# Shaping a nanobody against an SCP2 domain protein

The target is an SCP2 domain-containing protein, possibly just one domain of it. The site in question is built from helices and neighboring loops, with a hydrophobic patch bordered by polar and charged groups.

Target sequence: MATIEECRAALEKLSDNMQHAEGDVRTAAALDRSVSCHITDLDVTFAGRLQGGRIHVHDTIQGPPSEKAQIRLAMTGDDLVALVGGELHFAKAWGSGRVKLHAGVRDLLVLRKLL

Starting nanobody: QVQLQESGGGLVQAGGSLRLSCAASGSTFSSLALGWYRQAPGKEREFVAGIDTDGGTKYADSVKGRFTISRDNAKNTVYLQMNSLKPEDTAVYYCAVLRIIFGRIISTSVSNVLYWGQGTQVTVSS

Predicted complex (target, then binder):
Amino acid sequence: MATIEECRAALEKLSDNMQHAEGDVRTAAALDRSVSCHITDLDVTFAGRLQGGRIHVHDTIQGPPSEKAQIRLAMTGDDLVALVGGELHFAKAWGSGRVKLHAGVRDLLVLRKLL
Amino acid sequence: QVQLQESGGGLVQAGGSLRLSCAASGSTFSSLALGWYRQAPGKEREFVAGIDTDGGTKYADSVKGRFTISRDNAKNTVYLQMNSLKPEDTAVYYCAVLRIIFGRIISTSVSNVLYWGQGTQVTVSS
Repeated sequence: MATIEECRAALEKLSDNMQHAEGDVRTAAALDRSVSCHITDLDVTFAGRLQGGRIHVHDTIQGPPSEKAQIRLAMTGDDLVALVGGELHFAKAWGSGRVKLHAGVRDLLVLRKLL
Repeated sequence: QVQLQESGGGLVQAGGSLRLSCAASGSTFSSLALGWYRQAPGKEREFVAGIDTDGGTKYADSVKGRFTISRDNAKNTVYLQMNSLKPEDTAVYYCAVLRIIFGRIISTSVSNVLYWGQGTQVTVSS
């Protein structure tokens, strides 16, 4: 079971990788949106903002998200680490229900470039 | 730290075939996205082919239909099968580990390369 520190490191790695995105992937990384990631097995939420091609985590909250972010993710800590590490692919995890993603329809169309 | 070692380069006649191999160590291979780049004398290093963690492939337009990238996770090795070789394919070929998001290659620019191999020379005679 991934620790909160491993989950935080995974989000930081994802943010760093987004800085190198080009083409269609850069369009998705360039969104300016509030974000939350609920780590379901730890029952911890990372709340922050996707801005300037980075993920800025502003709060770590016990339990589910306290505010409704524009982009909302939920998954286990192990799945977050696996997604960022390349062992788990987003489209398969989303389709199987392992990863929950909620966003506006226009944002989903743009975010599909990351899938 | 990932270490990459290429092999299989050499001299080949135009129209011939060659297979490059790249062995990787120092990380879990199945989680790596890998690519091949090449550098001809006096030219910039350019993307040739890439393979993501799920086996999805990308190719430079100049090699599509002639080159095939593949991976064998059991052997920690990525391959480049080069068919119908032309003198223009003459270059040092480099294996590379590429930066990913969710297992996908996010750029083919050399700035997206995390680790380079030592390179192997391919020379195609006319």

All structures and binding outcomes here are predicted, not measured. Numbering is sequential along each chain and follows no antibody scheme.

At the start, the binder's CDR3 sets Ile101 against target Asn17, Met18 and Leu114, and Phe102 against target Leu14, Leu83 and Phe90. CDR1 and CDR2 meet the target loop around Gly86 and His89. Each round alters the current lead, the best design so far.

## Round 1

Q: What happens with S31I in CDR1, together with I100L, F102Y and S109T in CDR3?

A: The variant ranks far worse, and the starting design stays. No reliable complex is predicted, so new contacts cannot be read. Isoleucine cannot make binder Ser31's side-chain hydrogen bond to target Glu87, and tyrosine might bring a hydroxyl into the hydrophobic patch, but no change is isolated.

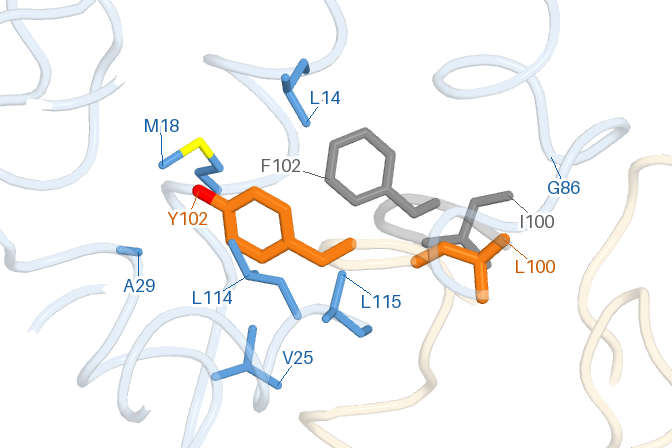
F102Y and I100L are laid onto the starting pose, with old side chains in gray, new ones in orange, and target residues including Leu14, Met18 and Leu114 in blue. Here and below, any dashes link polar atoms that lie close in one sampled model; the text goes by what most predictions agree on, which may be fewer bonds.

## Round 2

Q: How do R99K, G103Q, I106S and S109R, all in CDR3, fare?

A: They outperform the start in silico, and all are carried forward. Where the binder's glycine only grazed the target, Gln103 hydrogen-bonds to the backbone of target Leu88 and Phe90 and rests against His89. Binder Arg109 replaces a marginal contact with a salt bridge to target Glu22 and a hydrogen bond to the His20 backbone.

In exchange, binder Lys99 loses arginine's hydrogen bonds to target Asn17 and His20, and binder Ser106 gives up packing against target His20 and Val25. Elsewhere, binder Ser31 trades its hydrogen bond for packing against target Gly86 and Glu87. The new polar contacts plausibly outweigh the losses, though credit belongs to the set.

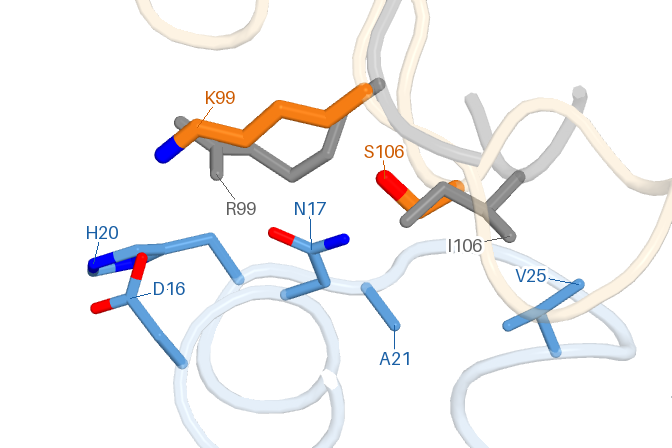
I106S and R99K are shown with target Asp16, Asn17, His20, Ala21 and Val25.

## Round 3

Q: What does reversing a CDR3 charge with R104E do?

A: It is predicted to be severely damaging and is dropped. Binder Arg104 lies against target Leu114 and hydrogen-bonds to the backbone of Leu115. The variant has no trustworthy pose, but glutamate is shorter and cannot donate that bond, which may explain the result.

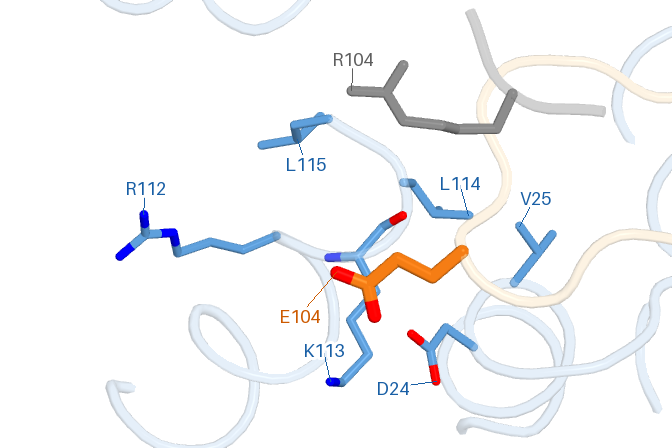
R104E is overlaid on the current lead's pose, with target residues including Val25, Leu114 and Leu115.

## Round 4

Q: What about D54T in CDR2, with F102W, S107K and R109A in CDR3?

A: Predicted affinity falls sharply, so the current lead stands. The variant cannot be placed with confidence. Alanine cannot keep binder Arg109's salt bridge to target Glu22, and tryptophan may crowd the hydrophobic patch. The hydrogen bonds from binder Asp54 to target His89 and binder Ser107 to target Glu22 are also at risk.

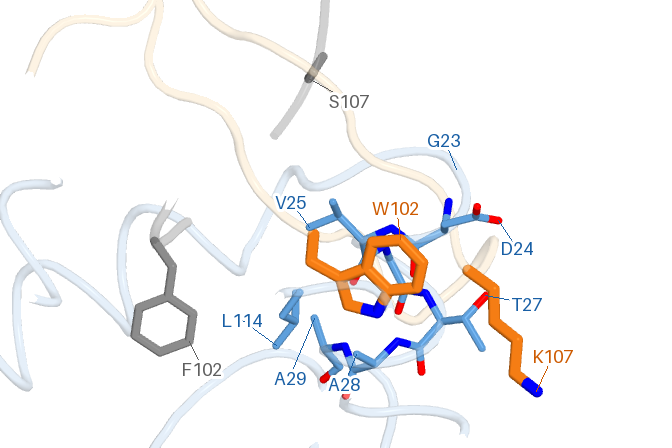
F102W and S107K are laid onto the current lead's pose, with target Gly23 through Ala29 and Leu114.

## Round 5

Q: Where do F102M, S106N, S107Y and T108H in CDR3 leave the design?

A: It underperforms badly in silico and is set aside, with no dependable complex to inspect. In the current lead, binder residues 106 to 108 all hydrogen-bond to target Glu22, partly through backbone atoms. Larger side chains could distort that stretch, while methionine removes the aromatic ring from the hydrophobic patch.

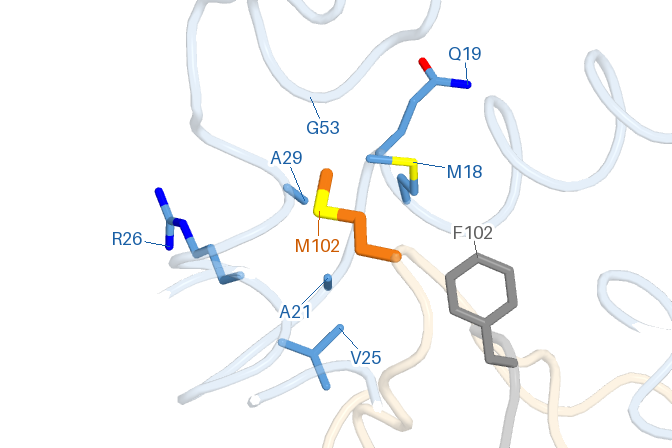
F102M is superimposed on the current lead's pose, with target residues including Met18, Ala21 and Val25.

## Round 6

Q: How does the single CDR3 change S107N compare?

A: It is computed to be unfavorable, and serine stays. Binder Ser107 hydrogen-bonds to target Glu22; asparagine still lies against that residue but bonds to the target's His20 backbone instead. Binder Thr108 also loses its bond to target Glu22, and binder Asp54 its hold on target His89. Serine's small hydroxyl seems the better fit.

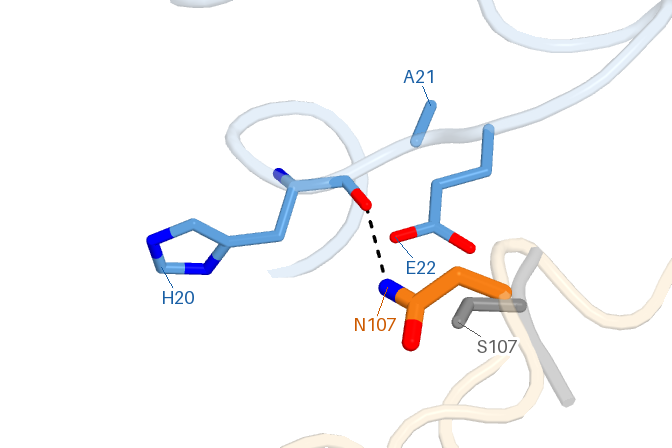
S107N appears beside target His20, Ala21 and Glu22.

## Round 7

Q: What follows from T53Y in CDR2, plus F102L, S107R and R109H in CDR3?

A: The combination ranks far worse and is discarded. No convincing pose emerges. Leucine may fill the hydrophobic patch less fully than phenylalanine, and mostly neutral histidine is a poor substitute for arginine beside target Glu22. The extra bulk at binder positions 53 and 107 could matter too.

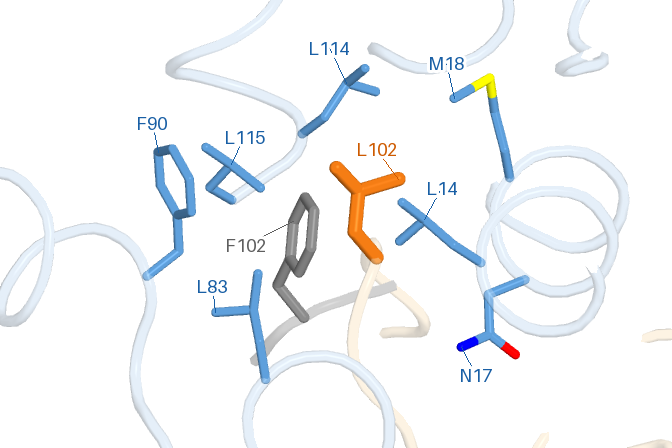
F102L is shown among target residues including Leu14, Leu83, Phe90 and Leu114.

## Round 8

Q: And if CDR3 takes F102M, Q103N, S107K and R109L?

A: The set is computed to be strongly unfavorable and is not kept. Its placement is uncertain, so we reason from the old contacts. Asparagine may fall short of the target backbone that binder Gln103 reaches, and leucine cannot form a salt bridge with target Glu22. Binder Phe102 and Ser107 are also replaced, leaving the cause unresolved.

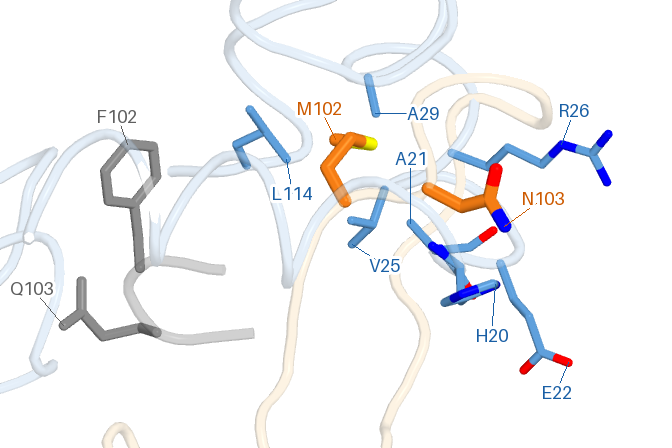
Q103N and F102M are overlaid on the current lead's pose, with target residues including His20, Glu22, Val25 and Leu114.

## Round 9

Q: What is the effect of S31R alone, in CDR1?

A: Predicted affinity falls steeply, and serine is retained. Binder Ser31 sits against target Gly86 and Glu87. Arginine might seem a natural partner for that glutamate, yet no reliable complex forms in the prediction. Perhaps there is too little room for so long a side chain.

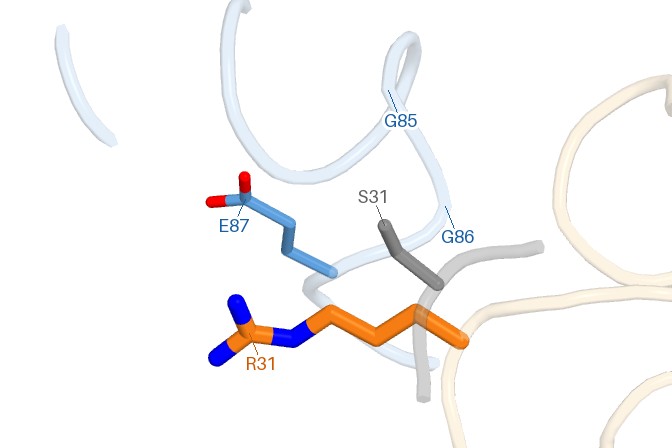
S31R is drawn with target Gly85, Gly86 and Glu87.

## Round 10

Q: How does L114E, in the binder's CDR3, turn out?

A: It is predicted to be advantageous and joins the current lead. The binder's leucine had no consistent contact with the target, whereas glutamate just reaches target Lys13. Attraction between opposite charges is a plausible reason, although the contact is marginal at this stage.

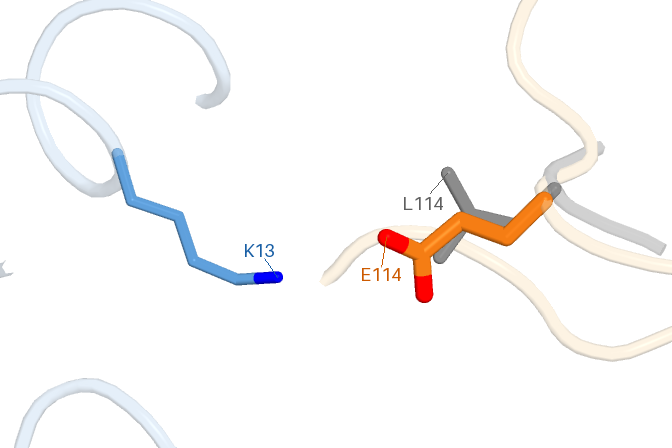
The binder's L114E change is shown with target Lys13.

## Round 11

Q: What comes of removing a methyl group in CDR2 with T53S?

A: The variant underperforms in silico, so threonine remains. Binder Thr53 brushes target Gly86, while serine makes no lasting contact. Binder Gln103 also exchanges its bond to the target's Phe90 backbone for one to Gly86. The methyl group may help position the neighboring loops.

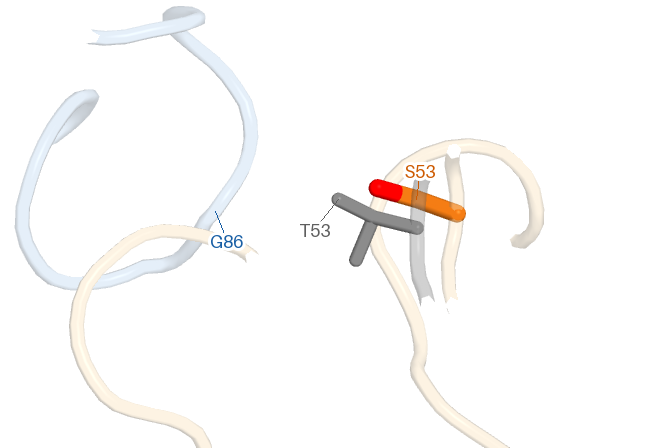
T53S appears with target Gly86.

## Round 12

Q: How does CDR1 take to S31V?

A: The design ranks worse, and the change is dropped. Valine lies against target Gly86 and Glu87 just as serine does, so local contacts do not explain the result, though binder Lys99 loses its packing against target Asn17. Taken with S31R, this suggests a preference for a small polar side chain.

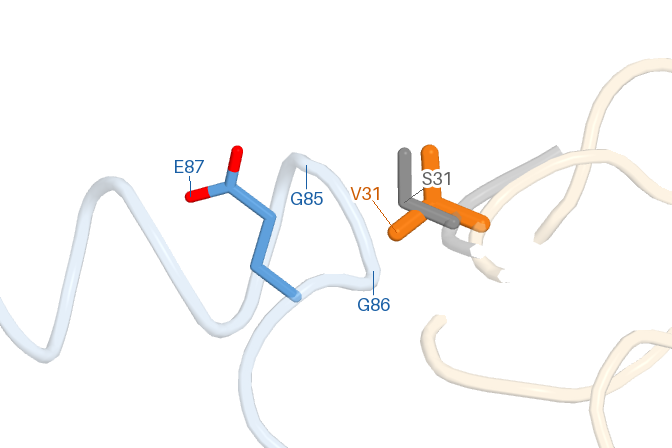
S31V is shown beside target Gly85, Gly86 and Glu87.

## Round 13

Q: What does T53N do in CDR2?

A: It is predicted to be tolerated, ranking about the same, and the current lead keeps threonine. Asparagine turns a glancing contact with target Gly86 into a hydrogen bond to its backbone. That bond may only repay the cost of displacing water.

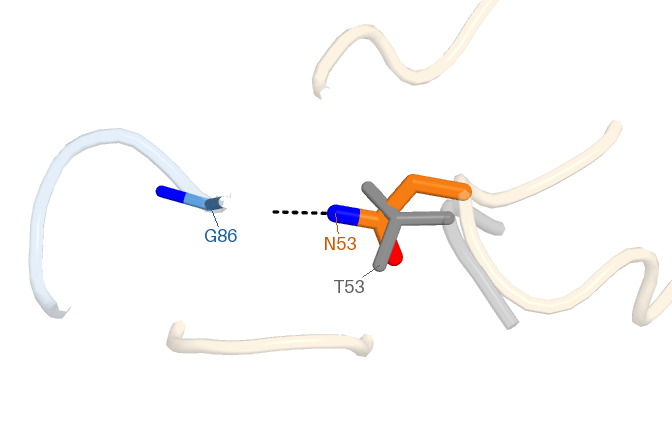
T53N is drawn next to target Gly86.

## Round 14

Q: What if I100G removes a CDR3 side chain?

A: Predicted affinity falls, and isoleucine stays. The backbone hydrogen bond from binder position 100 to target Asn17 survives, but binder Thr108 loses its bond to target Glu22. Glycine's flexibility may loosen the loop.

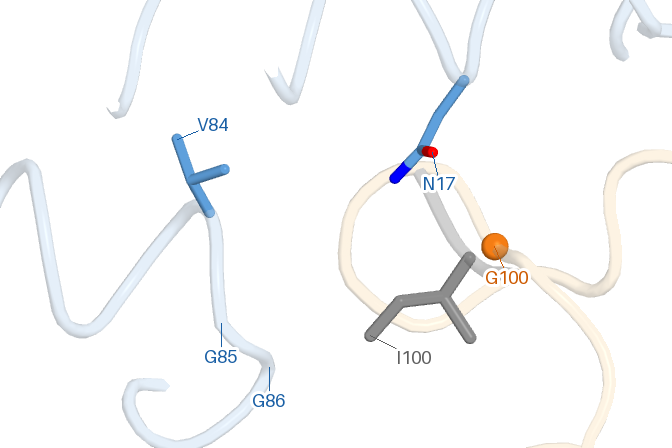
I100G is shown with target Asn17, Val84, Gly85 and Gly86.

## Round 15

Q: How does N112S in CDR3 fare?

A: It ranks better and is kept. Both asparagine and serine only skim target His20. The gains lie elsewhere: binder Lys99 now rests against target His20, and binder Ser106 hydrogen-bonds to the target's Asn17 backbone. The smaller residue may let CDR3 settle more closely.

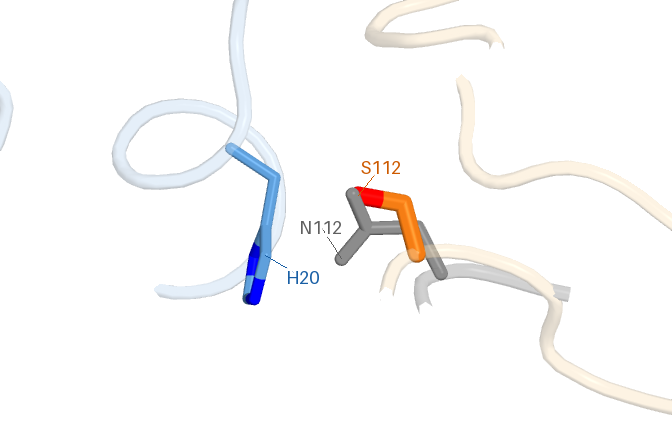
N112S appears beside target His20.

## What the target wants

The best design carries R99K, G103Q, I106S, S109R, N112S and L114E. It ranks far better than the start, and its interface is confidently predicted.

Final sequence: QVQLQESGGGLVQAGGSLRLSCAASGSTFSSLALGWYRQAPGKEREFVAGIDTDGGTKYADSVKGRFTISRDNAKNTVYLQMNSLKPEDTAVYYCAVLKIIFQRISSTRVSSVEYWGQGTQVTVSS

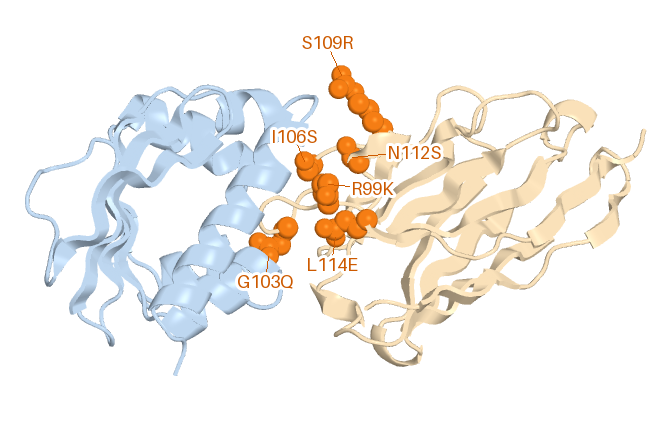
The whole final complex shows the target in pale blue and the binder in pale orange, with side chains that differ from the start as orange spheres.

The predictions favor a hydrophobic CDR3 center, with binder Ile101 and Phe102 covering target Leu14, Met18, Leu83, Phe90 and Leu114. Every variant replacing Phe102 ranks far worse, although none changes it alone. Binder Arg104 adds a long side chain against target Val25 and Leu114.

Around that center, they favor matched polar groups: binder Gln103 reaching the target backbone at Leu88 and Phe90, and a small Ser107 and positive Arg109 engaging target Glu22. In the final model, binder Lys99 and Glu114 form salt bridges with target Asp16 and Lys13, respectively. Serine is preferred at binder positions 31 and 112, and threonine or asparagine at 53.

On the binder, the predictions argue against glutamate at 104, larger side chains at 31 or 107, serine at 53 and glycine at 100.